# Fitting a nanobody to an SCP2 domain

A tryptophan sits on a helix of the target, a bacterial SCP2 domain-containing protein, among nonpolar neighbours and a short way along the chain from a loop and a strand. Our binder, a nanobody, faces this surface with its three CDR loops and part of its framework.

Target sequence: MRLSILLFFIYQVLWIASRVNTRFKAFIRKAKVRLMIKTADGRHARLFVFDQGRVSTATGPDHDFDAALVWQDPGTAVSVMLKRSQEAVFYAAAEGKLKVEGMSVYALWFDEAVKQAM

Starting nanobody: DVQLVESGGGLVQPGGSLRLSCAASGRTFSNYVYGWFRQAPGKAREFVVAISNKGDFLDAVSLEGRFTISRDNAKNTVYLQINSLRPEDTAVYYCASERPRRRGRSYSAPFLPYWGQGTLVTVSS

Folding the sequences together gives this model.
Amino acid sequence: MRLSILLFFIYQVLWIASRVNTRFKAFIRKAKVRLMIKTADGRHARLFVFDQGRVSTATGPDHDFDAALVWQDPGTAVSVMLKRSQEAVFYAAAEGKLKVEGMSVYALWFDEAVKQAM
Amino acid sequence: DVQLVESGGGLVQPGGSLRLSCAASGRTFSNYVYGWFRQAPGKAREFVVAISNKGDFLDAVSLEGRFTISRDNAKNTVYLQINSLRPEDTAVYYCASERPRRRGRSYSAPFLPYWGQGTLVTVSS
């Protein structure tokens, strides 16, 4: 599975949940979060935007963000994210395969949002 | 950097309320992000709520708005108000913090470098 396809799929899940899932709507109602997921070489980048109940997205690395998850390469990103395991993400970070720019609490929030939308 | 000390935990009845405090020491209190986390016995630590250096709030979905974070910069203190307490809220509650990082700077580990020692909240079953 290509990273760009996985990120678009995650966006679609979040957007659908924002429209039809009452509990998820309540979760994102007050949130102002811009979370970038990108690769270190800059070839893959997607911004996820939560703005007080609205979910949107943009591609490319040239967007402002509150936090960015920077994966060493797309294969590692897909492999770890498909595990759906916070421990796998922390282990990848400890190994240097995942780095965080900005404020990491936004990444933790985003992980919770994805869990709740699925 | 910053040192964090939690207080205000204790034994409470279901449906009750409790206010936890996190005293922060450091030169840049207002510039830091603060969050509350909790760990129930035998379970993984989970995110509860945070407040950014810009004043934005981040809530965990499963908490249904029962948890409210606030900060008092004059007292260098962050608070967690817990309402409608349930037995499943029983946990050690931790305050954690990080400073904003410039672009291109990476986190070595863990994601949040500053943690308090925790305060125990017990909700009777």

Every structure and binding outcome here is computed, not measured. Each step applies several substitutions to the baseline, the best design so far. Numbering runs sequentially along each chain, not by an antibody scheme, and residues belong to the binder unless marked as the target's.

## CDR2 and CDR3 against the helices

Q: True or false: compared with the starting baseline, D59V with E98N changes predicted binding very little.

A: False; predicted binding deteriorates sharply. In the baseline, E98 in CDR3 hydrogen-bonds to target S104 and the backbone of target S104 and V105, while the backbone of D59 in CDR2 bonds to target W109. The variant cannot be placed reliably. Shorter, neutral asparagine may fail to replace the glutamate, though D59V could share the blame.

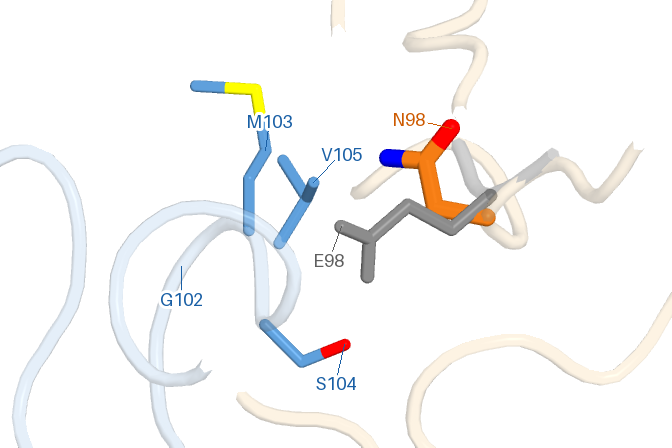
E98N, with the variant laid onto the earlier pose, shows the old side chain in gray, the new in orange and target G102 to V105 in blue. Here and below, any dashes link polar atoms that lie close in one sampled model; the text counts only contacts that most of the models share.

Q: Could you tell me whether R103F, P110Y and G111F substitutions would matter less than their neighbours, or, to take the set actually made here, whether R103F, P110Y and F111G tend to improve or spoil modelled binding?

A: The set made here, R103F, P110Y and F111G, tends to improve it and enters the baseline. In CDR3, Y110 settles against target L69, Q86, V89, F90 and L108, where proline has no lasting contact. G111 trades phenylalanine's packing for a backbone hydrogen bond to target S104, and F103 loses arginine's salt bridge to target D64. A ring may fill this largely nonpolar patch better from position 110 than from 111.

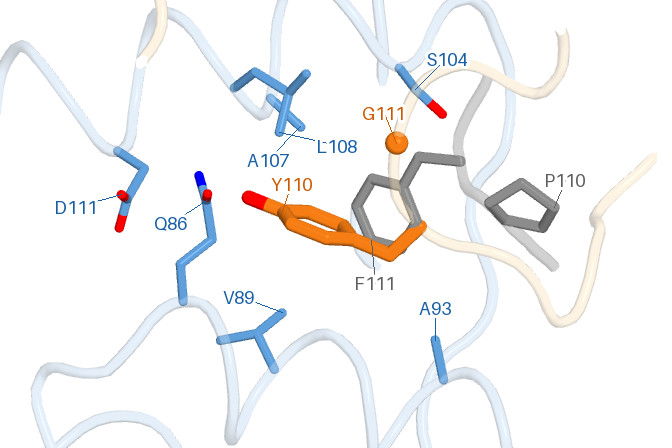
F111G and P110Y are shown with target Q86, V89, S104 and L108.

Q: Do N53V, L58F and G111Q give better predicted affinity than the baseline has?

A: No, much poorer predicted affinity. In CDR2, V53 lets go of target M103, and although F58 adds target V33 to leucine's contacts, nearby S52 loses target Y106. Q111 exchanges the bond to target S104 for contact with target F90. Crowding by the larger side chains is one possible cause.

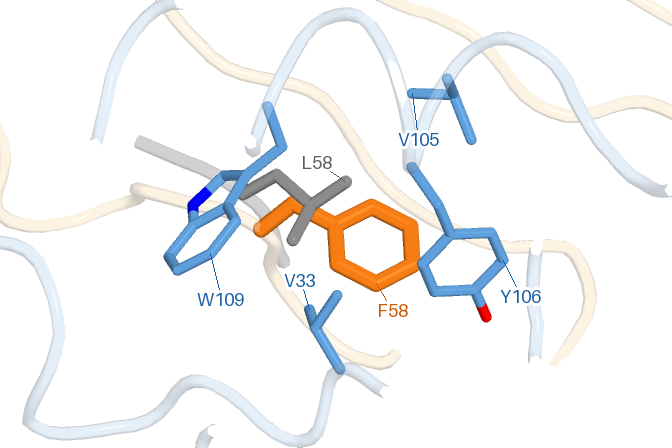
L58F is shown with target V33, V105, Y106 and W109.

Q: True or false: S52T with F103Q leaves the baseline's computed binding nearly unchanged.

A: False; computed binding improves, and both are carried forward. T52 still rests against target Y106 but lacks serine's hydrogen bond to it. Neither residue at 103 holds the target steadily, and N53 and R101 lose their packing against target M103. These contacts do not explain the gain.

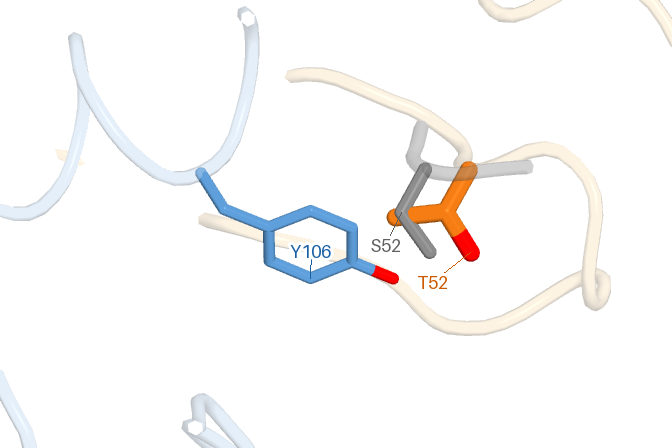
S52T is shown beside target Y106.

## From the strand to the tryptophan

Q: Would you say V33L, N53Y, D59E and R105Y tend to improve or spoil predicted binding?

A: They seem to do neither, so the baseline stays. The pose shifts, and Y105 in CDR3 lies along target V100, E101 and S104, forming new hydrogen bonds. L33 in CDR1 keeps valine's partners, but E59 loses the bond to target W109, and K54 its salt bridge to target D66. Gains and losses may cancel.

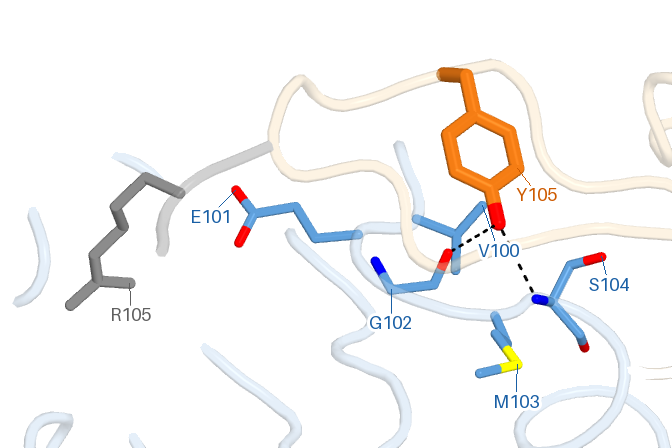
R105Y is shown with target V100 to S104, the old binder laid onto the new pose.

Q: Do L58V, P100A and G111F raise expected affinity above the baseline's?

A: No, expected affinity is poorer. V58 keeps target W109 but gives up target V105 and Y106, while A100, like proline, only grazes target M103. F111 reaches target F90 and loses the bond to target S104. That exchange echoes Q111, suggesting that bulk here is unwelcome beside Y110.

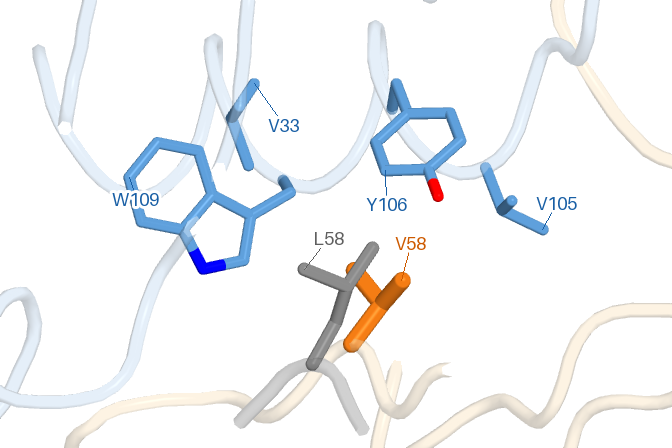
L58V is shown with target V33, V105, Y106 and W109.

Q: True or false: against the baseline, R105K with G111S changes modelled binding very little.

A: True, and neither is kept. K105, like arginine, only brushes target E101. S111 preserves the backbone bond to target S104, which fits the idea that a small residue lets this part of CDR3 sit close.

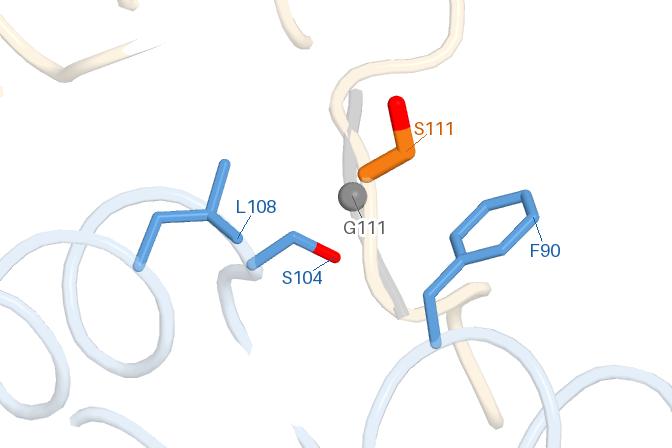
G111S is shown with target F90, S104 and L108.

## The nonpolar patch and the CDR2 flank

Q: Can you tell whether Q103R, Y110L and G111F tend to improve or spoil computed binding?

A: They tend to spoil it. Y110 spans target L69, Q86, V89, F90, A107 and L108, whereas L110 holds only target F90. F111 again loses the bond to target S104, and R103 does not recover its original salt bridge. A ring at 111 seems a poor replacement for one at 110.

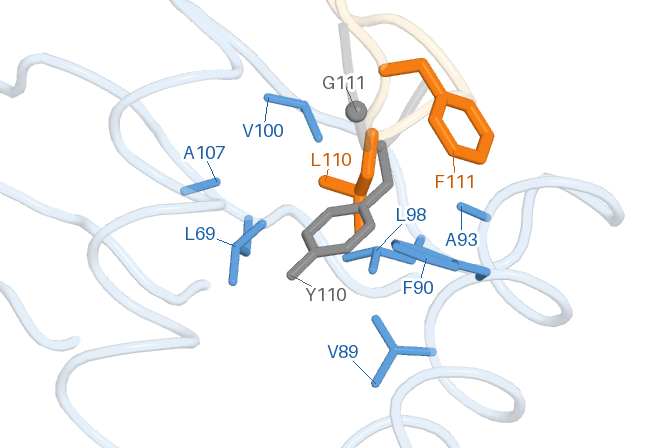
Y110L and G111F are shown with target L69, V89, F90 and A107.

Q: Do E98T, S108M, A109S and Y110L give better predicted affinity than the baseline has?

A: No, far poorer predicted affinity, with no dependable pose. S108 and A109 are marginal contacts in the baseline, but E98 supplies hydrogen bonds and Y110 broad packing. Removing both is the likeliest cause, although this step cannot separate the substitutions.

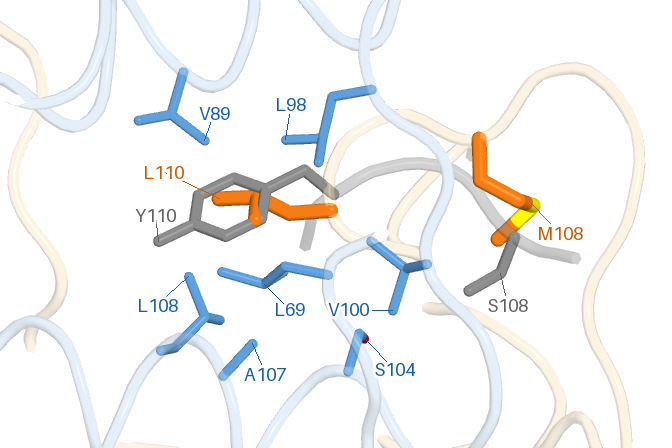
Y110L and S108M are shown with target L69, V89, V100 and L108.

Q: True or false: L58H, D59E and R105K barely alter the baseline's expected binding.

A: False; expected binding deteriorates. Leucine nestles against target V105, Y106 and W109, while the more polar H58 only skims that area. E59 loses the bond to target W109, K54 loses its salt bridge, and K105 stays peripheral. A looser CDR2 probably outweighs new contacts from Q103 to target D64 and F65.

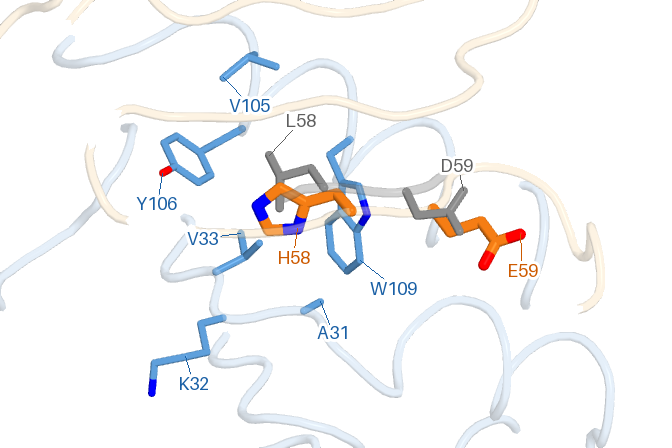
L58H and D59E are shown with target A31, K32, V33, V105, Y106 and W109.

Q: Could you let me know whether D59L and R99N tend to improve or spoil modelled binding?

A: They tend to spoil it. L59 keeps the backbone bond to target W109, and N99 in CDR3 grazes target M103 just as arginine does. Each substitution removes a charge, but the contacts offer no explanation.

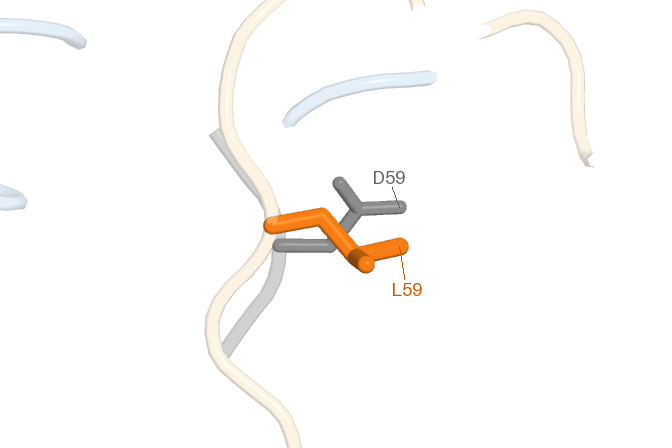
D59L is shown with no target residue near enough to draw.

## CDR3 between strand and helix

Q: Does A109K with Y110A give better computed affinity than the baseline has?

A: No, poorer computed affinity. K109 and A110 make only glancing contact with target A93 and V100. Alanine's methyl group presumably leaves bare much of the nonpolar surface that tyrosine covers, and lysine adds no firm contact in return.

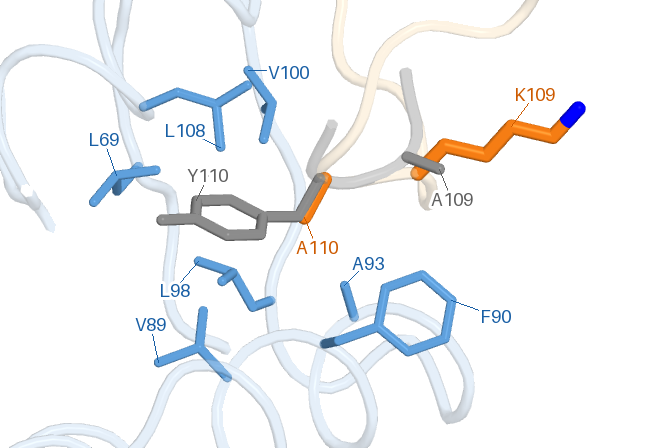
Y110A and A109K are shown with target V89, F90, A93, V100 and L108.

Q: True or false: P100M, Y107V and G111L make little difference to the baseline's predicted binding.

A: False; predicted binding deteriorates greatly. V107 pairs its backbone with target V100, R105 does so with target G102, and M100 stays marginal. L111, however, touches target F90 and loses the bond to target S104. That recurring exchange makes it the main suspect, despite the added backbone bonds.

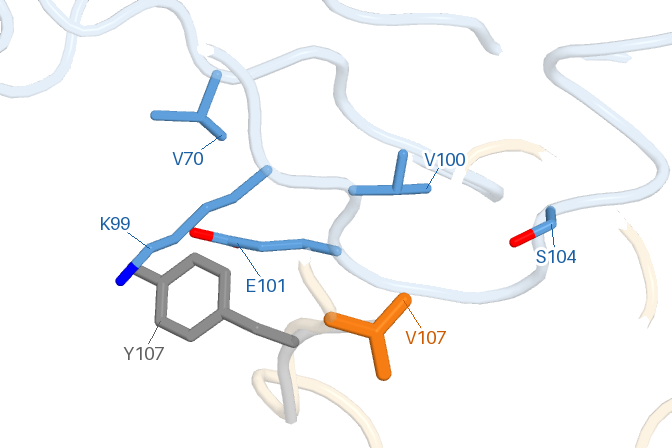
Y107V is shown with target K99, V100, E101 and S104.

Q: Would you expect R105G and Y110R to improve or spoil modelled binding?

A: They spoil it badly. R110 retains only target F90 from tyrosine's partners and brings a charge to a mostly hydrophobic patch, which is probably costly. G105 hardly meets the target, though it may loosen the loop.

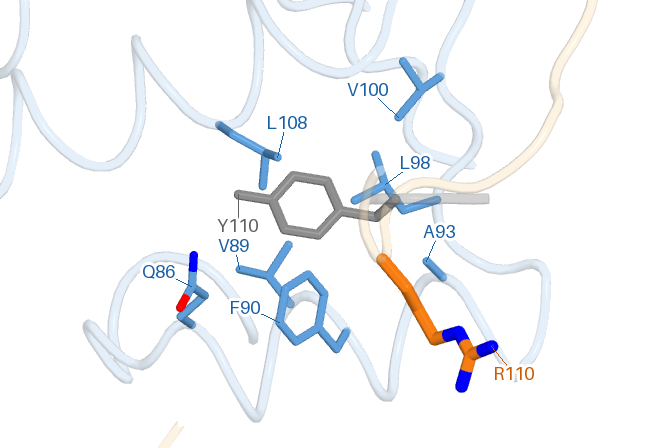
Y110R is shown with target Q86, V89, F90 and L108.

Q: Do V33N, T52D, G111L and L112P give better expected affinity than the baseline has?

A: No, much poorer expected affinity. N33 and P112 both lose their predecessors' packing against target V105. D52 hydrogen-bonds to target Y106 instead of resting on it, and L111 again loses the bond to target S104. Lost nonpolar contact and crowding could both contribute.

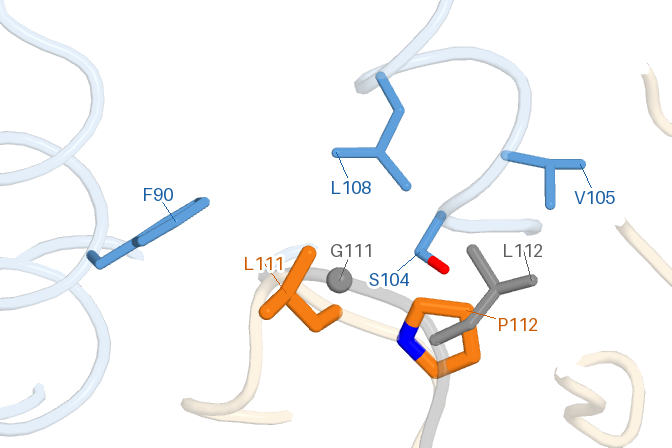
G111L and L112P are shown with target F90, S104, V105 and L108.

## Across the CDR loops

Q: True or false: relative to the baseline, V33M, R105K and S108M change computed binding very little.

A: True, so the baseline stands. M33 keeps target M103 and V105, K105 stays peripheral, and M108 gains target G96 and K99. Extra contact at this edge of the site appears to be worth little.

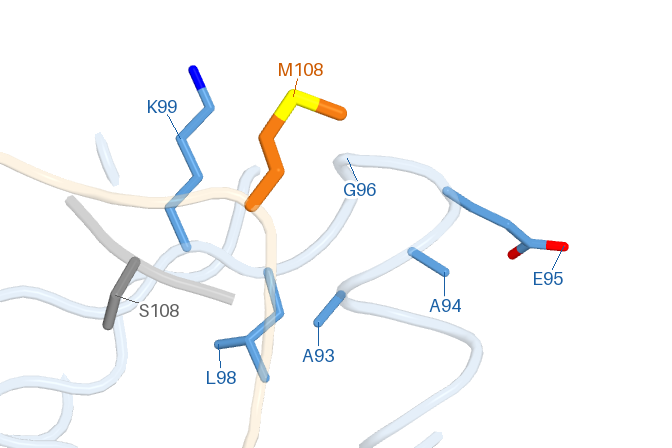
S108M is shown with target G96, L98 and K99, the old binder laid onto the new pose.

Q: Can you say whether D56T, L58M and Y110W tend to improve or spoil predicted binding?

A: They tend to spoil it, by a wide margin. W110 reaches target A93, L98, V100 and D111 but leaves target Q86 and F90. M58 keeps leucine's partners, T56 has no lasting contact, and D59 loses its bond to target W109. The larger ring may seat the binder differently, but its effect is not isolated.

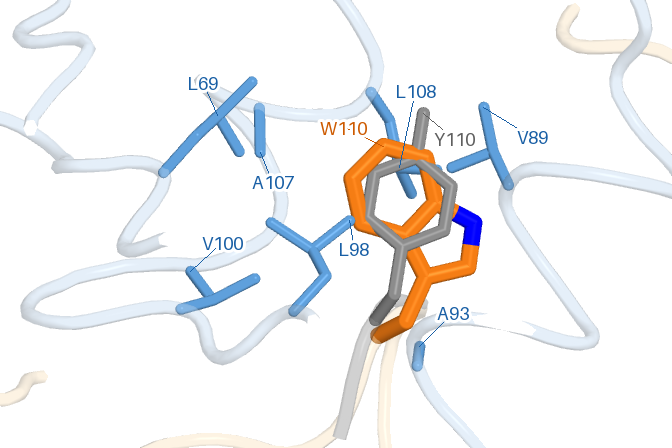
Y110W is shown with target L69, V89, A93, L98, V100 and L108.

Q: Do L58V, P100A, R105E and A109G give better modelled affinity than the baseline has?

A: Yes, better modelled affinity, and all are kept. E105 pairs its backbone with target G102, while A100 and G109 touch only lightly. V58 holds target Y106 and W109, and A50 takes over target V105. K54 loses both its salt bridge and its closeness to the like-charged target R34. CDR3 may now lie more comfortably along the target. L58V and P100A also appear in the earlier loss with G111F, which points toward the phenylalanine there.

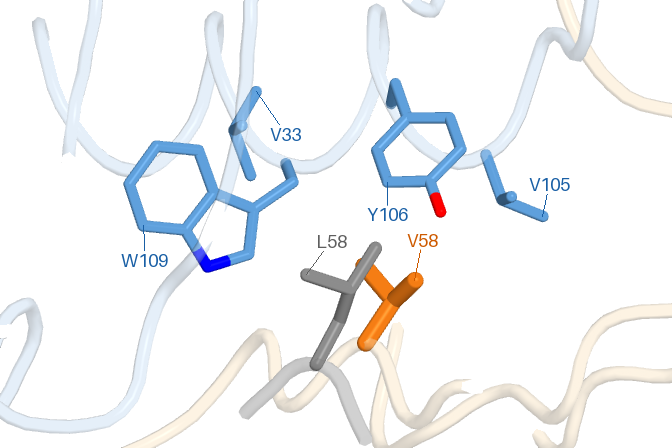
L58V is shown among target V33, V105, Y106 and W109.

## The whole interface

The best design carries S52T, L58V, P100A, R103Q, R105E, A109G, P110Y and F111G. It is predicted to bind far better than the start, through a confidently modelled interface.

Final nanobody: DVQLVESGGGLVQPGGSLRLSCAASGRTFSNYVYGWFRQAPGKAREFVVAITNKGDFVDAVSLEGRFTISRDNAKNTVYLQINSLRPEDTAVYYCASERARRQGESYSGYGLPYWGQGTLVTVSS

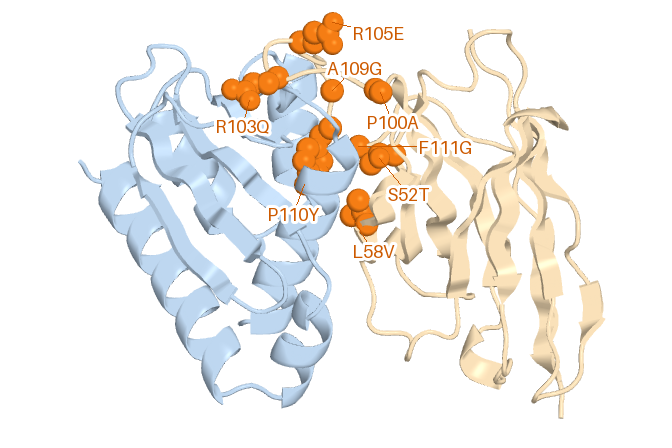
The final complex shows the target in pale blue and the binder in pale orange, with side chains that differ from the start as orange spheres.

Because substitutions always come in groups, the preference at each position is an inference. The predictions favor tyrosine at 110, against target V89, F90 and L108, beside glycine or serine at 111. Designs that replace that tyrosine with alanine, leucine, arginine or tryptophan all fare worse, as do those that put glutamine, leucine or phenylalanine at 111.

They also favor keeping E98, whose carboxylate suits the backbone at the start of the target helix, at S104 and V105. Nearby, binder positions 105 and 107 pair through their backbones with target G102 and V100, although such bonds alone do not ensure a gain.

Around target M103, V105, Y106, L108 and W109, the predictions favor a mostly nonpolar cover from binder V33, F37, F47, A50, T52, V58 and L112, with D59 retained. Position 33 appears to accept leucine or methionine, and 58 leucine or valine. They argue against making this cover more polar, shortening E98, or adding bulk at 111 beside the tyrosine.